# Designing a minibinder against ribosome hibernation promoting factor

A methionine on one of the target's strands offers its long, flexible side chain to the binder, in a site that also takes in nearby loops and the starts of two helices. The target is ribosome hibernation promoting factor from Planctomycetota, and the binder is a three-helix protein of 63 residues.

Target sequence: MNVTVKSPHMEVTDSIREFVEGKVAKLPKYYDMIQSVDVILDMEADQAVVEIVVSAKRRNTFVATHRAEDLYASVDQCLHKITEQLRRHKDRVRDRQGPSHSELSGGGL

Starting binder: SKEEELREVMEKFFKLVKEGSKDKKQIYFLGMNIQVTMRALKKSDKVIEAFDKFFDDVSKALQ

Predicted starting complex, target first:
Amino acid sequence: MNVTVKSPHMEVTDSIREFVEGKVAKLPKYYDMIQSVDVILDMEADQAVVEIVVSAKRRNTFVATHRAEDLYASVDQCLHKITEQLRRHKDRVRDRQGPSHSELSGGGL
Amino acid sequence: SKEEELREVMEKFFKLVKEGSKDKKQIYFLGMNIQVTMRALKKSDKVIEAFDKFFDDVSKALQ
Repeated sequence: MNVTVKSPHMEVTDSIREFVEGKVAKLPKYYDMIQSVDVILDMEADQAVVEIVVSAKRRNTFVATHRAEDLYASVDQCLHKITEQLRRHKDRVRDRQGPSHSELSGGGL
Repeated sequence: SKEEELREVMEKFFKLVKEGSKDKKQIYFLGMNIQVTMRALKKSDKVIEAFDKFFDDVSKALQ
């Protein structure tokens, strides 16, 4: 699993990278088909903004964002959103045989 | 090293604060970086709390 931590406006130090990587390292417990995780850190006023993009096999992509005044809280809550998406996806795949899972095509609902 | 990182980040942070820099994003991020780095180095609770209080005061002043 490849992990990238970056920021468009600030330098990501080793301490920030190691902190984020340590949190992200738990994701394979929820879904073992993850290929890469991209974490984007930014600041909006006094809030830490975290975006996490999980790329998995079969071109599956999971994205979440969160913002909080605390970097730890922002990362934890963003990861929580990701783990819920991964769990739901894993359950759908196990409950259905192959790609046919409810009429999700655009004409339906 | 993390110790060198902490020195560099602290130097940048305090320089920007002392100058009254208008780069609020950088000041906030450097402050949070110091918080993470001090904990990773297992600095004493007294040192960590002193910085956290100062950073809170700076954050309010930037507001």

That methionine is target M43. The binder's second helix lies against it and reaches target I16, F19, L71 and Y72, while the first helix meets target T13, S15 and E18. All structures and binding changes here are computed by a model, and none is measured. Each variant is built on and compared with the reference, the best design so far.

1. What does N33F do, given that binder N33 hydrogen bonds to target T13 and rests against T13 and I16? The variant scores far below the reference and is set aside. The model cannot place it reliably, so its contacts are unknown. A phenyl ring cannot make the hydrogen bond and is probably too bulky for this spot.

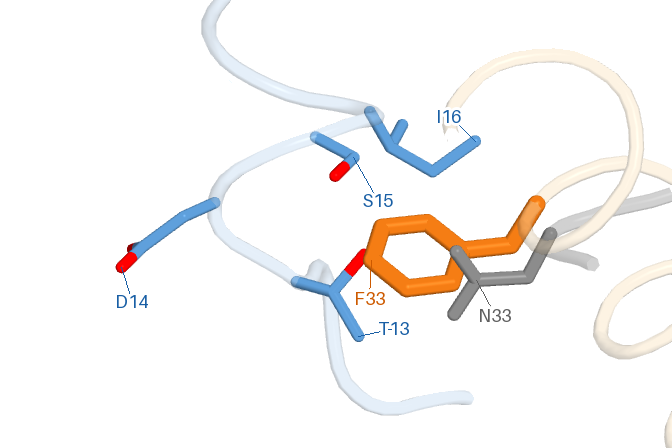
N33F overlaid on the earlier pose, with the old side chain gray, the new one orange, and target T13, D14, S15 and I16 blue. These views use one predicted model apiece and draw its polar contacts as dashes; only those that persist from model to model count as bonds in the text.

2. How about E5K+Q26E+V36S? Binder E5 hydrogen bonds to target T13 and S15, Q26 grazes target M10, and V36 sits against target S15, I16, F19 and Y72. Predicted binding is greatly reduced, and no dependable pose emerges. Reversing the charge at position 5 and putting a hydroxyl among hydrophobic groups at 36 are both plausible causes, but their effects cannot be separated.

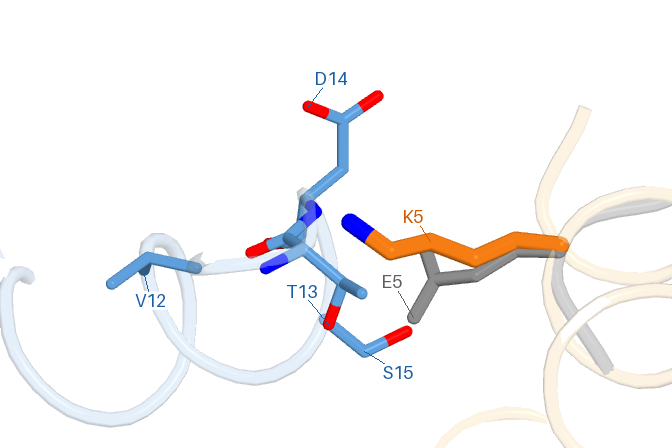
E5K on the earlier pose, beside target T13, D14 and S15.

3. Binder S59, on the third helix, has no steady contact with the target, so what follows from S59K? This variant scores above the reference and takes its place. The lysine only brushes target E69. Attraction between opposite charges may help, though so faint a contact is an incomplete explanation.

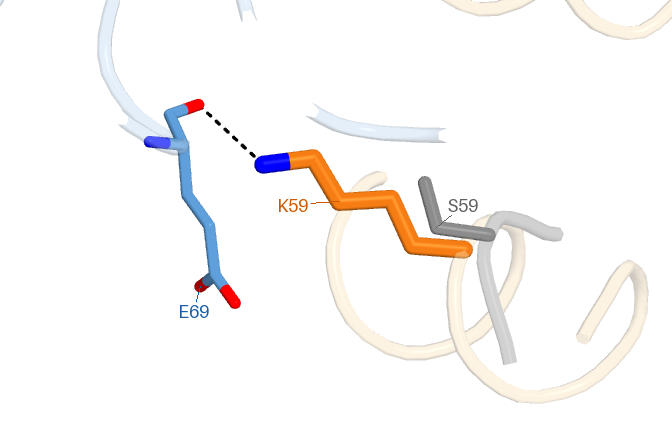
S59K with target E69.

4. What happens with M32N, where binder M32 lies against target M43, A48 and L71? Predicted binding is reduced, and the reference stands. The asparagine still touches L71 and hydrogen bonds to its backbone, but no longer reaches M43 or A48, and binder V36 loses target S15. The new bond apparently does not repay the lost packing.

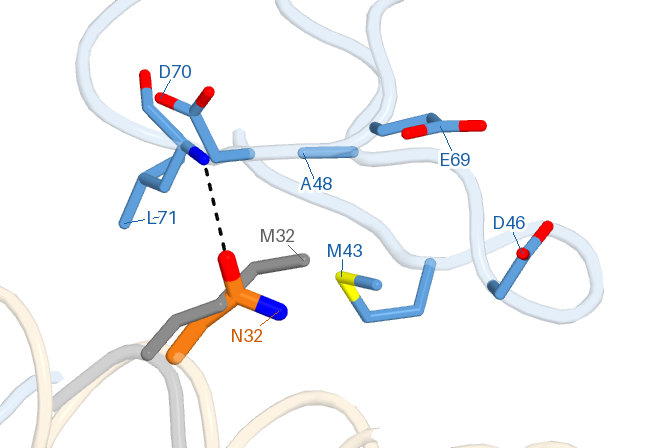
M32N among target M43, A48 and L71.

5. And if the variant is M32N+N33T+V36I? Besides M32, this changes binder N33, hydrogen bonded to target T13, and V36, against target S15, I16, F19 and Y72. Predicted binding is improved, and all three substitutions enter the reference. N32 again bonds to the backbone of target L71, T33 packs against target T13 and I16 without a hydrogen bond, and I36 trades target S15 for L71. Binder T37 also loses its hydrogen bond to S15. Since M32N alone scores lower, the gain seems to need N33T, V36I or both, perhaps through a closer hydrophobic fit.

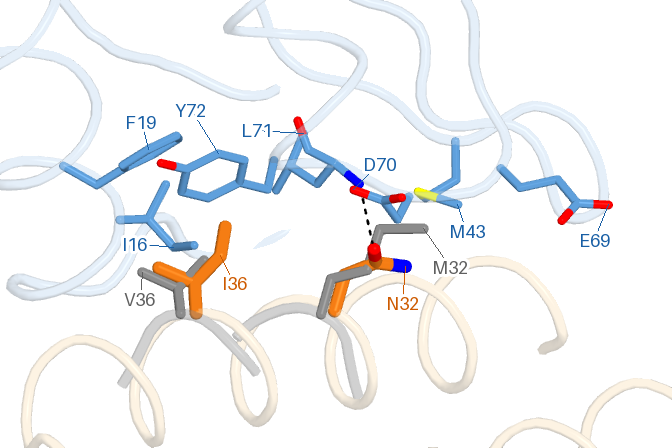
V36I and M32N with target I16, F19, M43, L71 and Y72.

6. Where does F29K+I36S land, when binder F29 covers target M10 and M43, and I36 meets target I16, F19, L71 and Y72? It scores far below the reference, with no trustworthy placement. Both substitutions put polar groups against largely nonpolar surfaces, and either or both could be responsible.

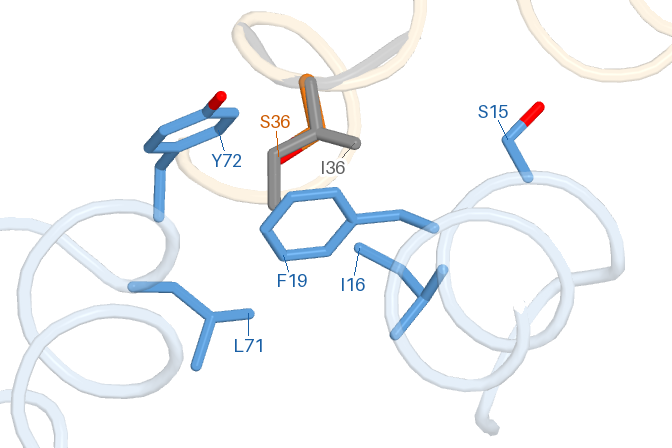
I36S on the earlier pose, facing target I16, F19, L71 and Y72.

7. What would you expect of Y28K+F29W+T37Y? Binder Y28 lies on target M43, A45 and D46, F29 on target M10 and M43, and T37 on target S15. Predicted binding is sharply reduced, and the arrangement is too uncertain to read. Lysine may pack poorly at 28, or a larger ring may crowd the interface, but no single substitution can be blamed.

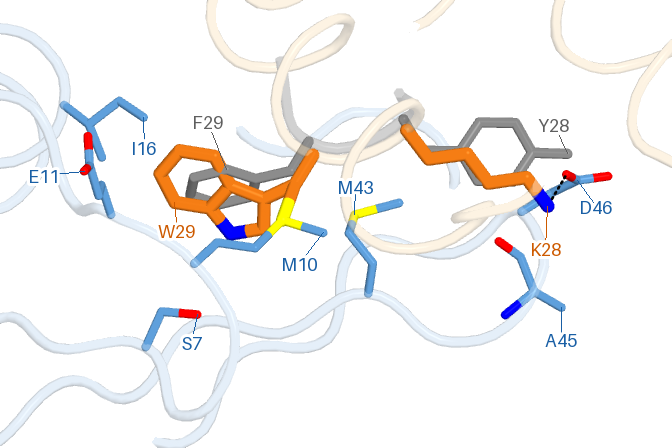
F29W and Y28K near target M10, M43, A45 and D46.

8. How does E5R+Y28F+F29S fare? Binder E5 hydrogen bonds to target T13 and S15 and to the backbone of D14 and S15, while the rings at 28 and 29 share target M43. The variant scores far below the reference and finds no reliable pose. Arginine cannot accept hydrogen bonds as glutamate does, and serine offers little packing surface, so several losses may add up.

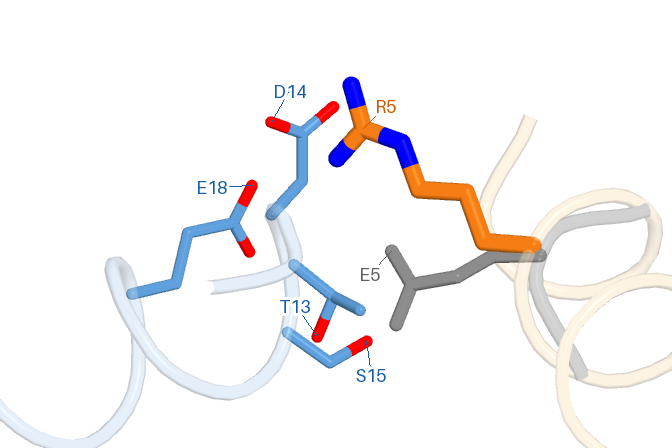
E5R placed on the earlier pose, with target T13, D14, S15 and E18.

9. What, then, does F29S do alone, replacing the ring that touches target M10 and M43? Predicted binding is reduced, though less severely, suggesting that E5R, Y28F or both add to the previous loss. Serine hardly reaches either methionine, and binder E5 loses its bond to target T13 and its packing on T13 and S15. Binder N32 gains target M43 and R39 gains target Y72, but binder D56 approaches the like charge of target E69. Position 29 seems to need bulk.

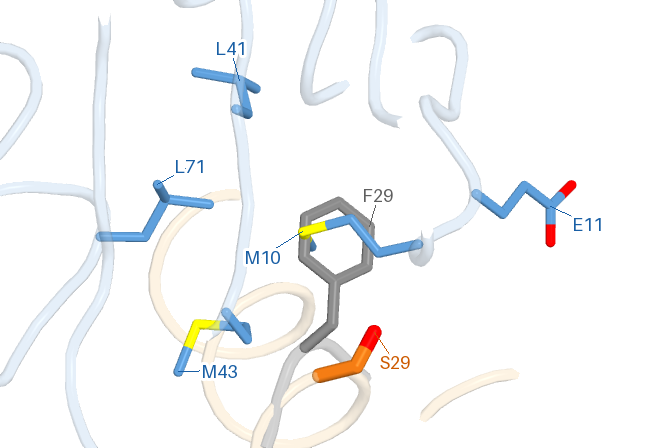
F29S with target M10, E11, L41, M43 and L71.

10. Does the length of one methylene matter in E5D, where binder E5 hydrogen bonds along target T13 to S15? The variant scores far below the reference, and its position on the target is uncertain. The charge is unchanged, so reach is the likely issue. Backbone NH groups at the start of a helix welcome a carboxylate, and aspartate may be too short to meet them.

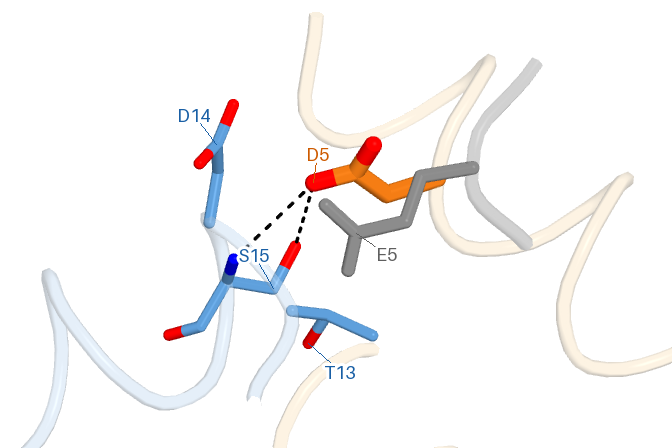
E5D beside target T13, D14 and S15.

11. What comes of I36F, with binder I36 seated among target I16, F19, L71 and Y72? It scores below the reference. The ring keeps I16, F19 and Y72 but loses L71, while binder E5 loses its bond to target T13 and binder T37 leaves target S15. The larger side chain probably nudges the binder out of its seat.

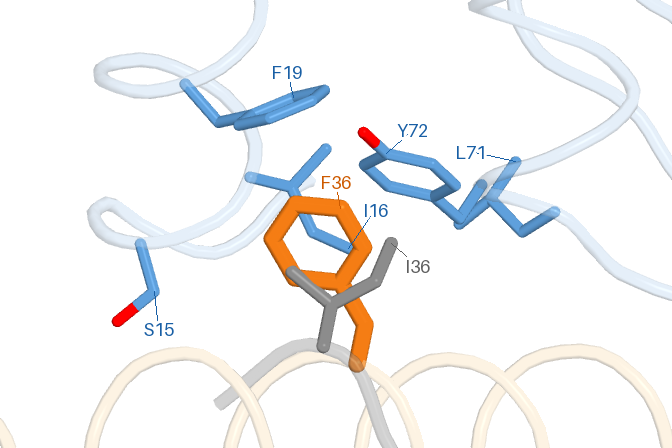
I36F among target I16, F19, L71 and Y72.

12. What of E5S+T33L+T37L? Binder E5 bonds along target T13 to S15, T33 touches target T13 and I16, and T37 touches target S15. Predicted binding is greatly reduced, leaving no credible structure to inspect. Serine may fall short of the glutamate's partners, and the leucines may overfill the threonines' space.

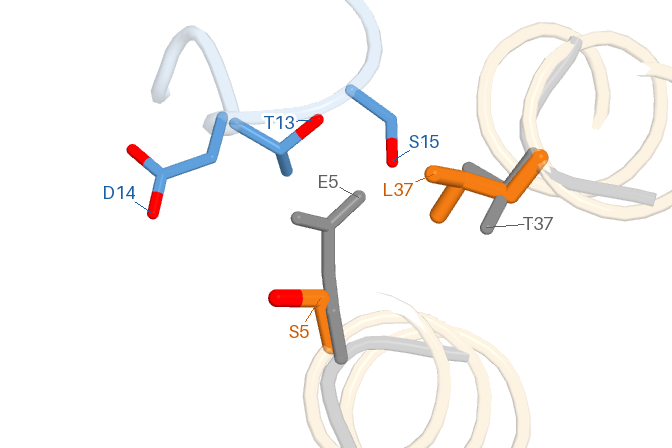
E5S and T37L on the earlier pose, near target T13, D14 and S15.

13. Which way does F29W+Q35L go, given that binder F29 rests on target M10 and M43 and Q35 just skims target D70? It scores far above the reference, and both substitutions are kept. Tryptophan holds both methionines, adds target E11, I16, L41 and L71, and hydrogen bonds to the E11 backbone, while L35 still only skims D70. Binder N32 gains a bond to the backbone of target E69, K59 forms a salt bridge with E69, and R39 settles on target Y72. The contacts point to the broad indole and its NH as the main cause, though no variant isolates it. Variant 7 also carries W29, so its loss probably involves Y28K or T37Y.

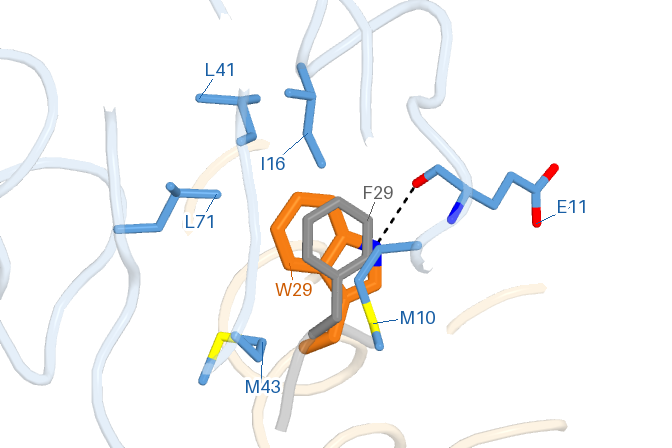
F29W with target M10, E11, I16, L41, M43 and L71.

14. What is the effect of N32K+T37W+R39M? Binder N32 bonds to the backbone of target E69 and L71, T37 meets target S15, and R39 meets target Y72. Predicted binding is heavily reduced, and the model settles on no firm pose. Losing the amide's backbone bonds or forcing a large ring against S15 could each account for it.

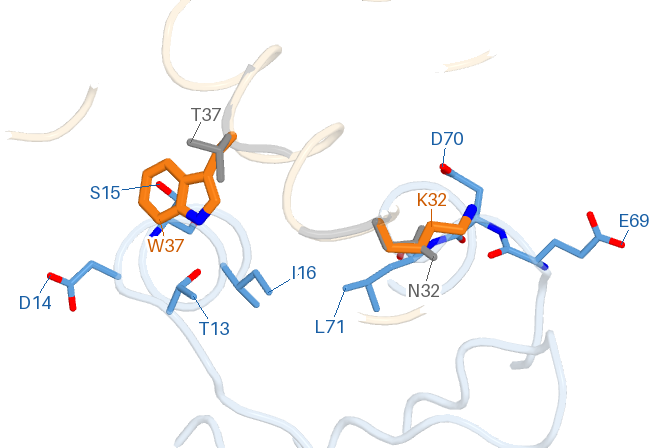
N32K and T37W overlaid on the earlier pose, with target S15, E69 and L71.

15. How will E5Q+I36M compare, when binder E5 bonds to target T13 and S15 near the like charge of D14, and I36 touches target I16, F19 and L71? It scores far below the reference. Glutamine bonds to D14 and lets go of T13 and S15, whereas methionine keeps the isoleucine's partners. Binder K25 gains target M10, and K59 loses its salt bridge. Position 5 is the likelier culprit, although methionine's flexibility may also cost something.

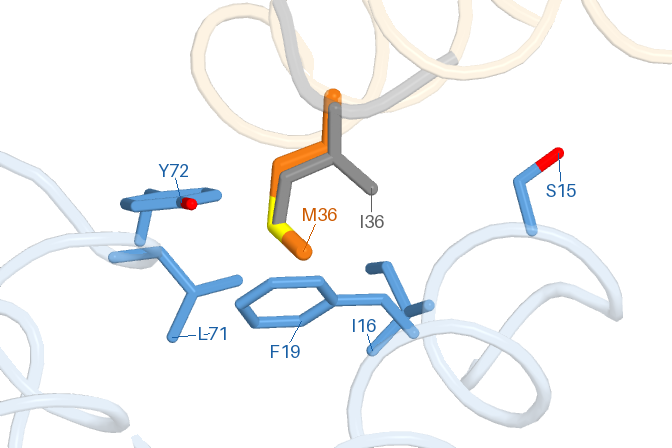
I36M against target I16, F19 and L71.

16. What does Y28L+L41A+Q63N bring? Binder Y28 lies on target M43, A45 and D46, binder L41 has no steady target contact, and Q63 grazes target D46. Predicted binding is improved, and the variant becomes the reference. Leucine keeps M43 and D46 but not A45, binder A41 and N63 make no lasting contact, and the K59 salt bridge disappears. These contacts do not explain the gain.

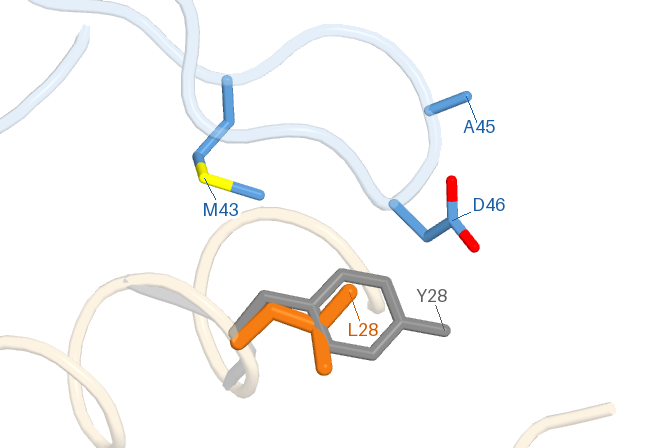
Y28L beside target M43, A45 and D46.

The best design is variant 16, which carries Y28L+F29W+M32N+N33T+Q35L+V36I+L41A+S59K+Q63N. It scores far above the starting binder, and its interface is predicted with confidence.

Final binder: SKEEELREVMEKFFKLVKEGSKDKKQILWLGNTILITMRAAKKSDKVIEAFDKFFDDVKKALN

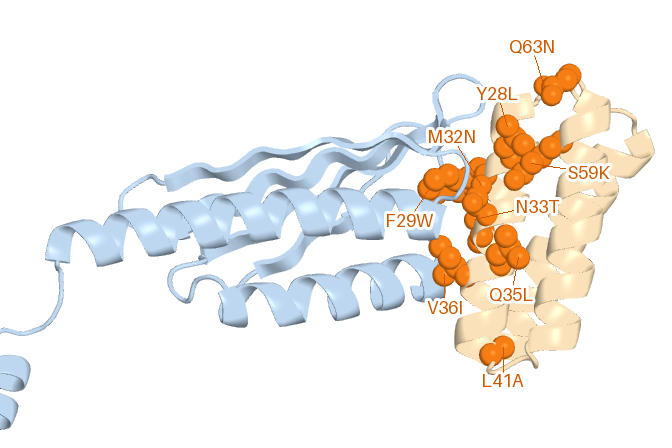
The final complex, with the target pale blue, the binder pale orange, and side chains that differ from the start as orange spheres.

So what does this target want from a binder? The predictions favor a helix with a large aromatic at 29, best of those tried a tryptophan, which spans target M10, I16, L41, M43 and L71 and bonds to the E11 backbone. They favor a medium, branched hydrophobe such as isoleucine at 36, against target I16, F19 and L71, and compact threonines at 33 and 37. Asparagine at 32 bonds to the target backbone at E69 and L71, but is favored only alongside T33 and I36. Leucine can serve at 28, against target M43, and lysine at 59 helps near target E69 without needing a lasting salt bridge.

On the first helix, the predictions favor keeping glutamate at 5 for target T13 and S15, despite the nearby charge of D14. Every variant that replaces it scores far lower, though only aspartate is tested alone. They also argue against small or charged residues at 29, serine or phenylalanine at 36, and bulky side chains at 33 and 37, with the caution that several of these are seen only in combination.